# Designing a minibinder against a DnaB-like helicase domain

An arginine stands out from one of this target's helices, a positive charge beside a patch of hydrophobic side chains. The target is a Pseudomonadota protein containing a DnaB-like helicase N-terminal domain, and its sequence here may cover just one domain.

Target sequence: RSAPHNIEAEQGLLGAILVNNDAFYRVSDFLEPKHFFEPLHQTIYETASSLIRMGKVATPVTLKTFLPADTDISGMTISQYL

Starting 76-residue minibinder: SSDYIDKLIKRVIDIMKRYRKKEDTEKLKKEVEEFLSYLKELLKKMGEDEGDEDYQIIMMLINILENLLEELKAEQ

Computed backbone of the complex, before any changes:
Amino acid sequence: RSAPHNIEAEQGLLGAILVNNDAFYRVSDFLEPKHFFEPLHQTIYETASSLIRMGKVATPVTLKTFLPADTDISGMTISQYL
Amino acid sequence: SSDYIDKLIKRVIDIMKRYRKKEDTEKLKKEVEEFLSYLKELLKKMGEDEGDEDYQIIMMLINILENLLEELKAEQ
């Protein structure tokens, strides 16, 4: 059983959030990690959400510090991936 | 404008709540199909601006609704 998905749409929204964290509050009422098909995107969204709610800045750099150590983004930085 | 996009978001939130309650799922399925068509036409009018926050939000709304529609079709 597979659901329709658009990985590029997921990447695009995550990128928008990391460029401007205020975008998180526009989507946080409906958007949950489970809405992302890609497990990496779920992890990025969870981590960014936690940072932003704590009043910290979520960026590709700060996310790297808080992502699980075994997170594999195919040898890319989070900035390159998004 | 941001107000317009916020209204689209609220409508998606309402659809998601009704889906969780399993109320009138045949009516909901038709509503989702019509709303998806509307959102896709809206994107065409906005143009493909992948750097635009509103564009990315609408793309994700479409993604969520398409996924929800497939679930509605599977429940019969």

All structures and binding effects described here were computed, not measured.

At the start, the binder's third helix supplied most of the interface. Its Glu53 and Asp54 formed salt bridges with that arginine, target Arg26. Binder Ile57, Met60, Leu61 and Ile64 covered a patch including target Leu13, Val27, Phe30 and His35, while binder Glu70 reached the loop at target Pro4. From the first helix, binder Ile9 and Ile13 also met target Phe30.

Each step made one or two substitutions in the binder and was compared with the best design so far.

## Step 1: Gln56 to Ile

Changing Gln56 to Ile came out behind in the prediction and was dropped. In the third helix, glutamine had lain against target Gly12 and Leu13; isoleucine kept only Leu13. Glycine leaves room on a helix surface, which a short, branched side chain may fill poorly.

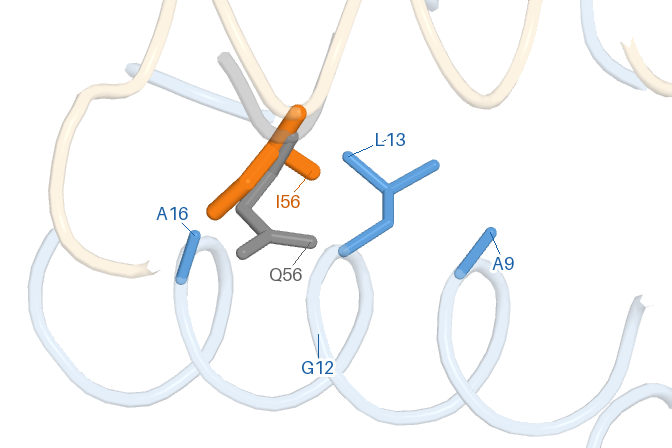
Gln56 to Ile near target Ala9, Gly12, Leu13 and Ala16, with the old side chain gray, the new orange and the target blue. Throughout, dashed lines are the polar contacts of just the one model drawn; the discussion ignores those that don't recur across predictions.

## Step 2: Gln56 to Trp, Asn63 to Thr

Together, Gln56 to Trp and Asn63 to Thr were predicted to boost binding, giving a new best design so far. Tryptophan spread across target Glu8, Ala9, Gly12 and Leu13, a plausible seat for a flat ring. Farther along the third helix, Thr63 touched target His5, replacing asparagine's hydrogen bond to the target Asn6 backbone. Binder Asp6 also gained a salt bridge with target Arg26. Neither substitution can take sole credit.

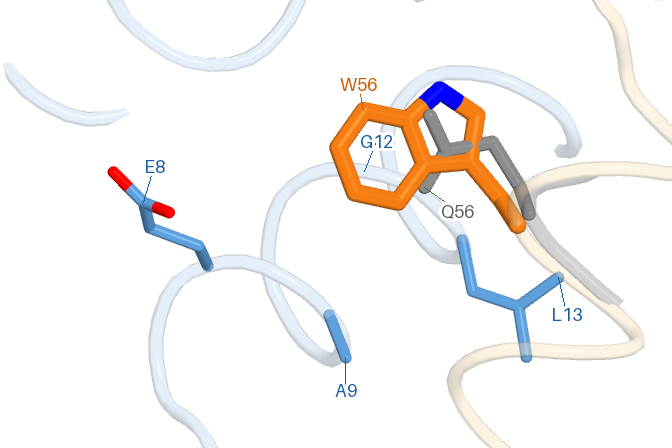
Gln56 to Trp beside target Glu8, Ala9, Gly12 and Leu13.

## Step 3: Glu50 to Asp, Met59 to Ile

Glu50 to Asp with Met59 to Ile ranked about level and was not kept. Loop position 50 had no lasting target contact in either form. In the third helix, Ile59 retained methionine's contact with target Ala9 and added Asn6, whose amide it could not hydrogen-bond to.

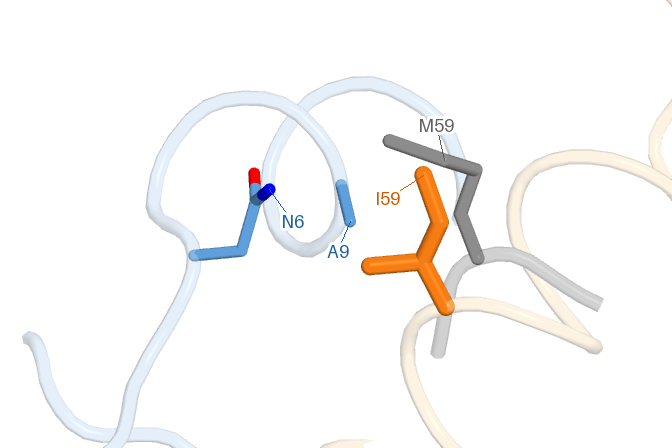
Met59 to Ile beside target Asn6 and Ala9.

## Step 4: Ile13 to Leu, Ile57 to Leu

Ile13 to Leu and Ile57 to Leu ranked far lower and were discarded. Leu13 of the binder still met target Asp29 and Phe30, and Leu57 still met target Arg26 and Val27, but binder Asp6 lost its salt bridge. Those contacts hardly explain so large a drop; side-chain branching may matter at either position.

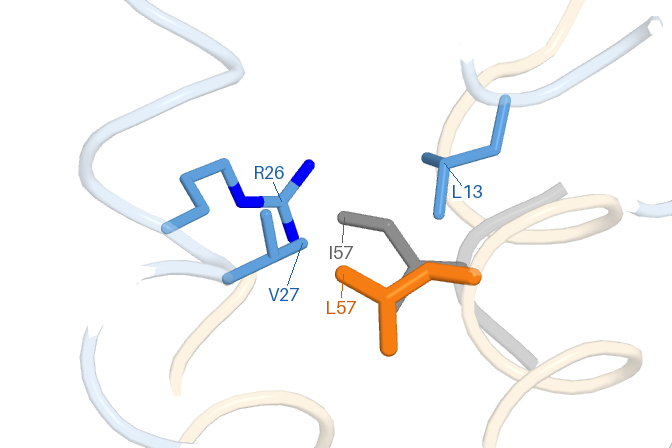
Ile57 to Leu among target Leu13, Arg26 and Val27.

## Step 5: Glu70 to Ile

Replacing Glu70 with Ile left the prediction essentially unchanged, so glutamate stayed. Both residues rested against target Pro4 from late in the third helix, suggesting that this contact does not depend on charge.

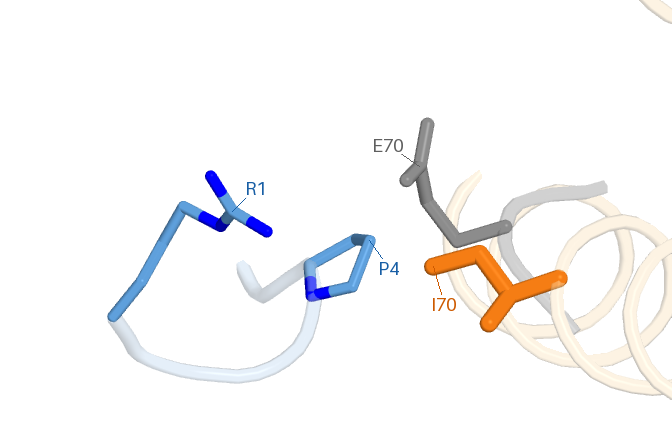
Glu70 to Ile near target Arg1 and Pro4.

## Step 6: Ile5 to Ala, Asn67 to Ile

The pairing of Ile5 to Ala and Asn67 to Ile was far inferior by the score and was rejected. Ile5, in the first helix, had only grazed target Arg26, and Asn67, in the third, had brushed target Ala3 and Pro4. The variant could not be placed reliably on the target, leaving the cause unknown.

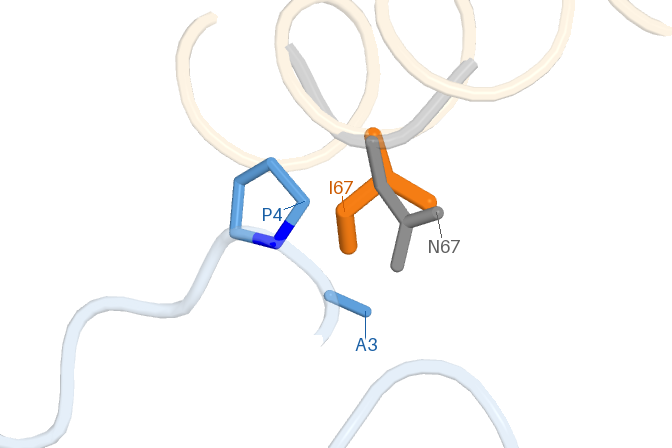
Asn67 to Ile near target Ala3 and Pro4, with the variant laid onto the earlier design's pose.

## Step 7: Ile9 to Val, Glu53 to Arg

Ile9 to Val plus Glu53 to Arg was predicted to diminish binding greatly and went no further. Val9 still reached target Phe30, and Arg53 still touched target Ala23. However, binder positions 53 and 54 both lost their salt bridges to target Arg26. Repulsion between the arginines is a likely cause, though the smaller valine may have contributed.

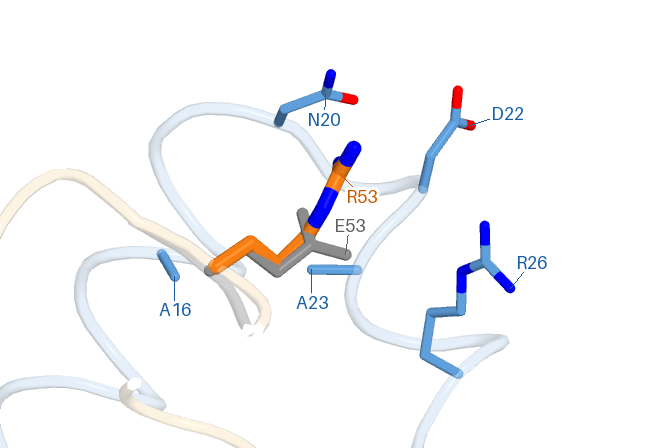
Glu53 to Arg near target Ala16, Asn20, Asp22, Ala23 and Arg26.

## Step 8: Met60 to Ala

On its own, Met60 to Ala came out far behind, and methionine was retained. From the middle of the third helix, it had reached target Ala9, Glu10, Leu13, Leu31 and His35. Alanine touched only target Leu13 and Phe30. A long, flexible hydrophobic side chain probably fills space here that a methyl group cannot.

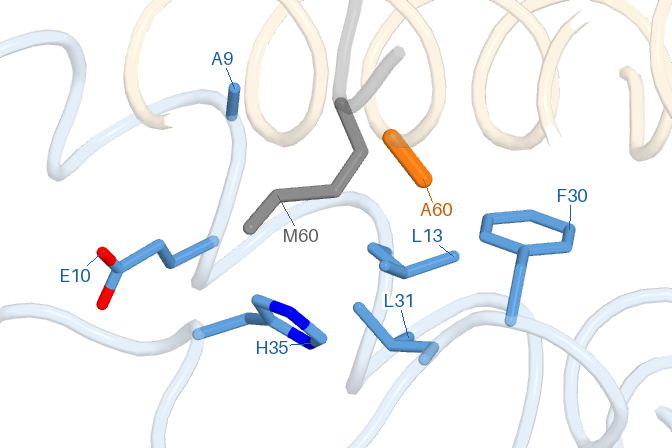
Met60 to Ala among target Ala9, Glu10, Leu13, Phe30, Leu31 and His35.

## Step 9: Asp54 to Gln

Asp54 to Gln ranked lower and was set aside. Aspartate's salt bridge to target Arg26 vanished, glutamine found no stable partner, and binder Ile57 also lost touch with the arginine. This single substitution suggests that the negative charge matters.

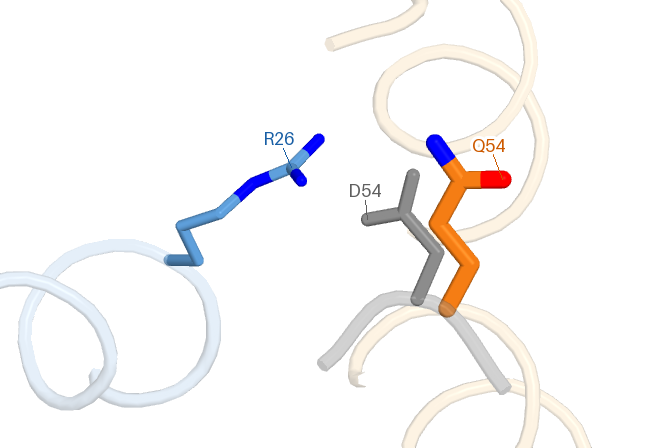
Asp54 to Gln beside target Arg26.

## Step 10: Glu66 to Lys

Turning Glu66 into Lys made no appreciable difference to the ranking and was not adopted. In the third helix, glutamate had skimmed target Pro4, and lysine lay more fully against it. Proline has no charge, which may explain why the reversal was tolerated.

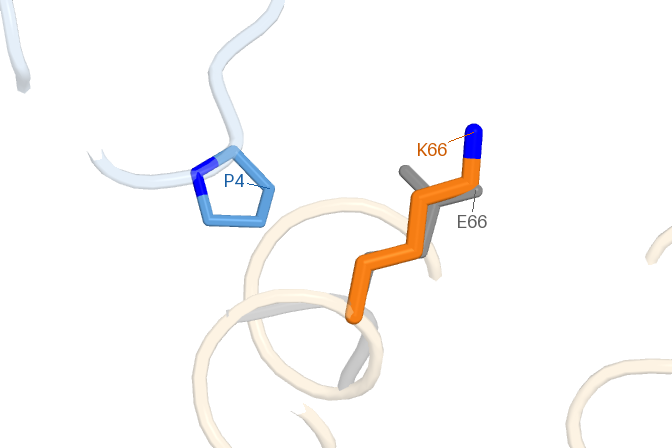
Glu66 to Lys beside target Pro4.

## Step 11: Ile64 to Thr

Ile64 to Thr finished roughly even in the prediction, and isoleucine remained. It had leaned on target Phe30 and His35, whereas threonine only brushed Phe30. Elsewhere, binder Glu53 gained a hydrogen bond to target Asn20. Either that compensated, or position 64 contributed little.

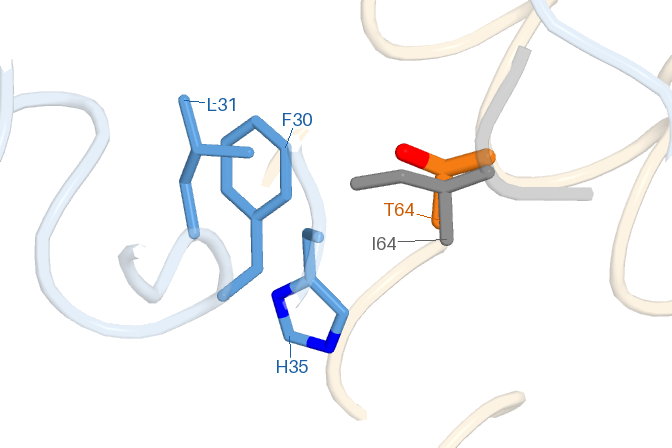
Ile64 to Thr near target Phe30, Leu31 and His35.

## Step 12: Glu66 to Phe

With Glu66 changed to Phe, the design was inferior by the score and was dropped. The ring made fuller contact with target Pro4, while binder Thr63 left target His5. That loss also occurred in steps that ranked level, so the contacts offer no clear explanation.

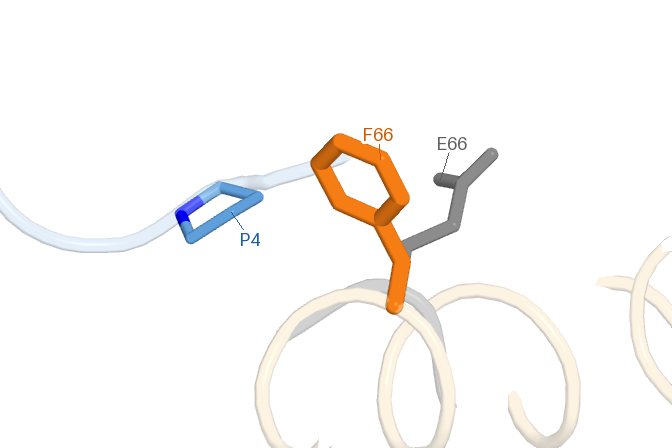
Glu66 to Phe beside target Pro4.

## Step 13: Met59 to Gln

Met59 to Gln ranked higher and became the best design so far. Glutamine preserved the contact with target Ala9 and added a hydrogen bond to target Asn6. Neither methionine nor isoleucine had made that bond, so the amide plausibly explains the gain. In this model, binder Glu66 and Asn67 also settled against target Pro4, with Asn67 hydrogen-bonding to its backbone.

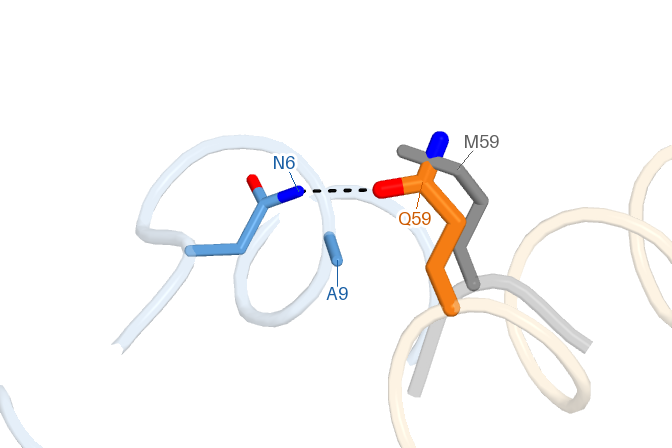
Met59 to Gln beside target Asn6 and Ala9.

## Step 14: Glu66 to Tyr, Asn67 to Tyr

Introducing Tyr at both Glu66 and Asn67 was predicted to diminish binding, and neither was kept. Tyr66 stayed against target Pro4, but Tyr67 turned toward target Lys34 and His35, giving up the backbone hydrogen bond. That loss may have mattered, as may a ring at 66, given the phenylalanine result.

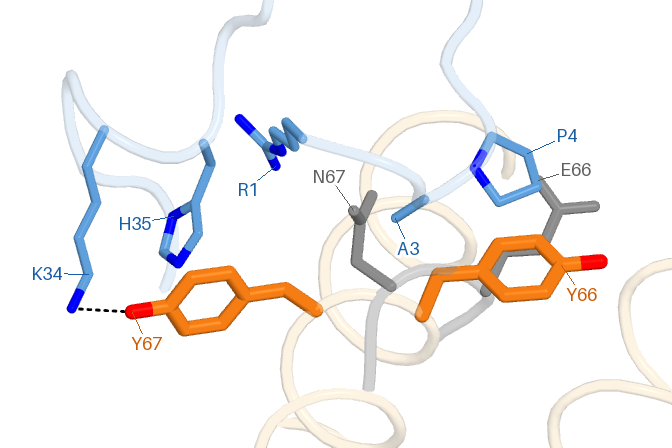
Asn67 to Tyr and Glu66 to Tyr near target Arg1, Ala3, Pro4, Lys34 and His35.

## Step 15: Trp56 to Ile, Gln59 to Met

Trp56 to Ile with Gln59 to Met ranked far lower and was rejected. Isoleucine touched target Gly12 and Leu13 but lost Glu8 and Ala9, and methionine gave up the hydrogen bond to target Asn6. Binder Asp6 and Asn67 lost their polar links too. Reversing step 13 probably cost something, and losing the broad ring may have added to it.

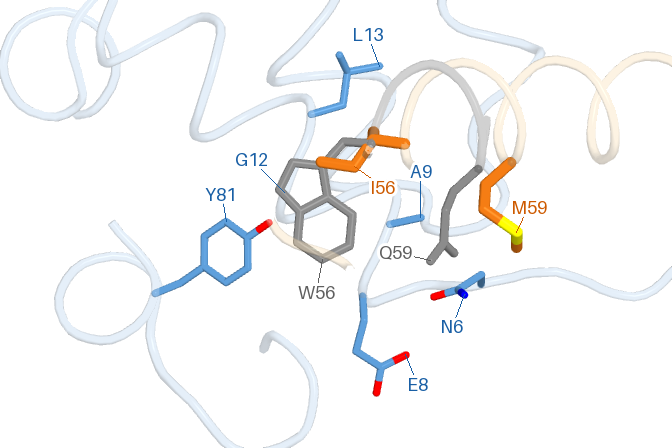
Trp56 to Ile and Gln59 to Met near target Asn6, Glu8, Ala9, Gly12, Leu13 and Tyr81.

## Step 16: Lys40 to Glu

The prediction was indifferent to Lys40 to Glu, so lysine stayed. Neither side chain made a persistent target contact from this second-helix position, consistent with its charge mattering little.

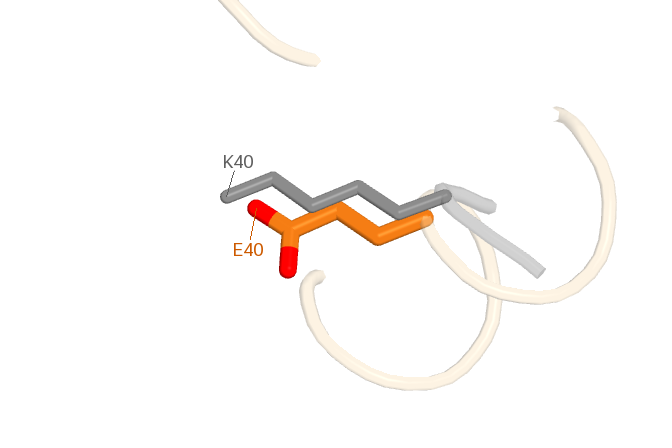
Lys40 to Glu, with no target residue close enough to be drawn.

## Step 17: Asn67 to Tyr, Glu70 to Asn

Asn67 to Tyr and Glu70 to Asn came out behind and were abandoned. Tyrosine traded the hydrogen bond at target Pro4 for contact with target Ala3, while Asn70 stayed against Pro4. Binder Gln59 lost its hydrogen bond, and binder Glu50 approached the like-charged target Glu8. Any of these shifts could have contributed.

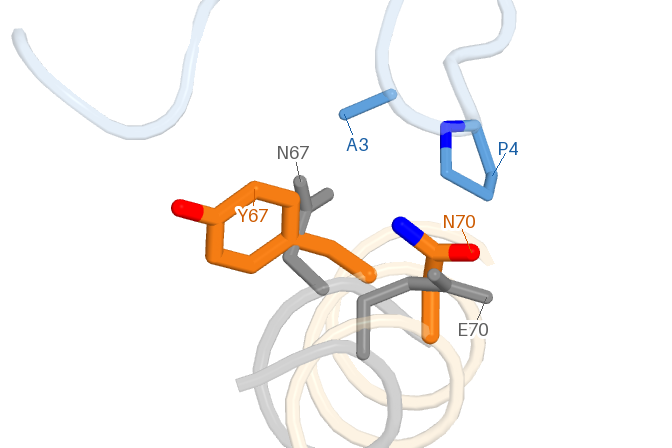
Asn67 to Tyr and Glu70 to Asn near target Ala3 and Pro4.

## Step 18: Gln59 to Met, Glu66 to Tyr

Combining Gln59 to Met with Glu66 to Tyr proved inferior by the score, so neither went forward. Methionine only skimmed target Asn6 and Ala9, without the hydrogen bond, and tyrosine kept the contact with target Pro4. Steps 12 and 13 make both substitutions plausible contributors.

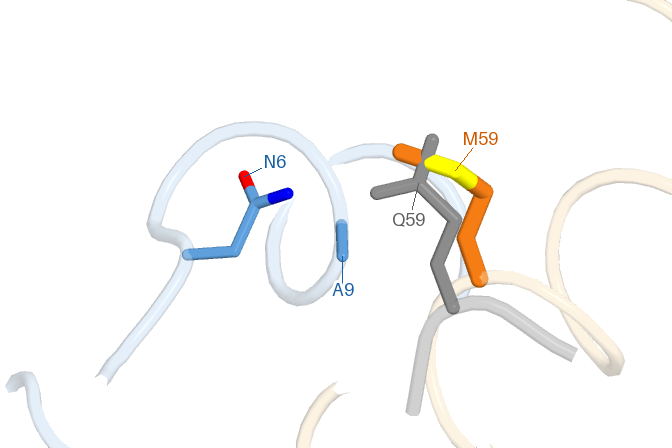
Gln59 to Met beside target Asn6 and Ala9.

## Step 19: Ile9 to Met, Glu66 to Asp

Ile9 to Met alongside Glu66 to Asp ranked lower and was not retained. From the first helix, methionine reached target Arg26 as well as Phe30, and aspartate still met target Pro4. Binder Glu53 slipped off target Ala23, but the contacts do not clearly account for the decline.

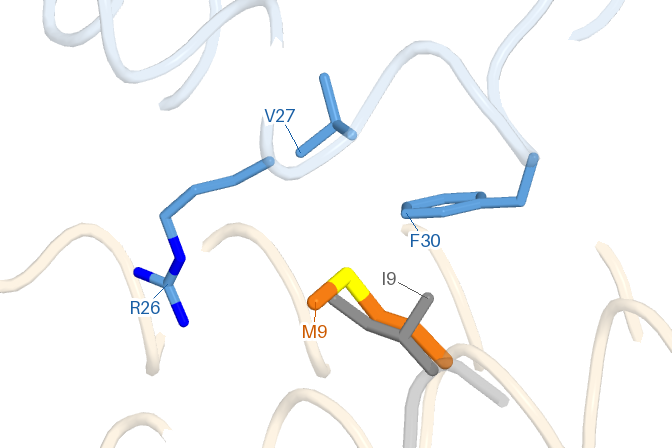
Ile9 to Met near target Arg26, Val27 and Phe30.

## The final design

The overall best came from step 13 and carried Gln56 to Trp, Met59 to Gln and Asn63 to Thr. It ranked far higher than the start, with a confidently predicted interface.

Final sequence: SSDYIDKLIKRVIDIMKRYRKKEDTEKLKKEVEEFLSYLKELLKKMGEDEGDEDYWIIQMLITILENLLEELKAEQ

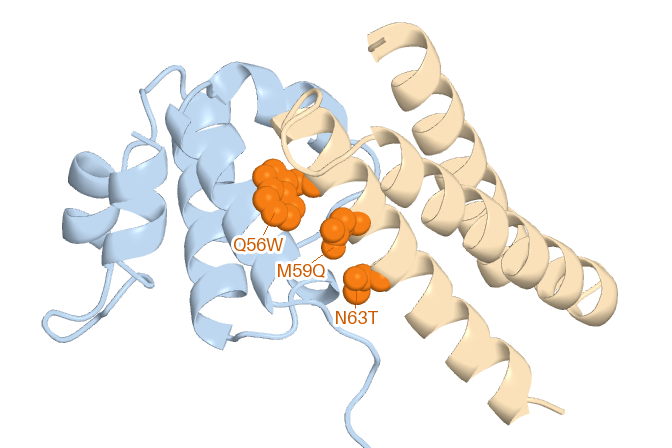
The final complex, with the target pale blue, the binder pale orange and side chains that differ from the start as orange spheres.

## What this target wants from a binder

The predictions favor acidic residues around target Arg26, supplied by binder Asp6, Glu53 and Asp54, and a long hydrophobic side chain at binder position 60, reaching target Leu13. They favor a broad ring at 56 over target Ala9 and Gly12, although tryptophan was introduced only alongside Thr63. Toward the target's N-terminal loop, they favor amides: Gln59 for target Asn6 and, less certainly, Asn67 for the Pro4 backbone.

Isoleucines at binder positions 9, 13 and 57 seem worth keeping against target Phe30 and Val27, though they were changed only in paired substitutions. Positions 40, 64 and 70 each tolerated a change of chemistry. The predictions argue against shrinking Met60, removing or reversing the negative charge facing target Arg26, placing isoleucine at 56, or putting aromatic rings at 66 and probably 67.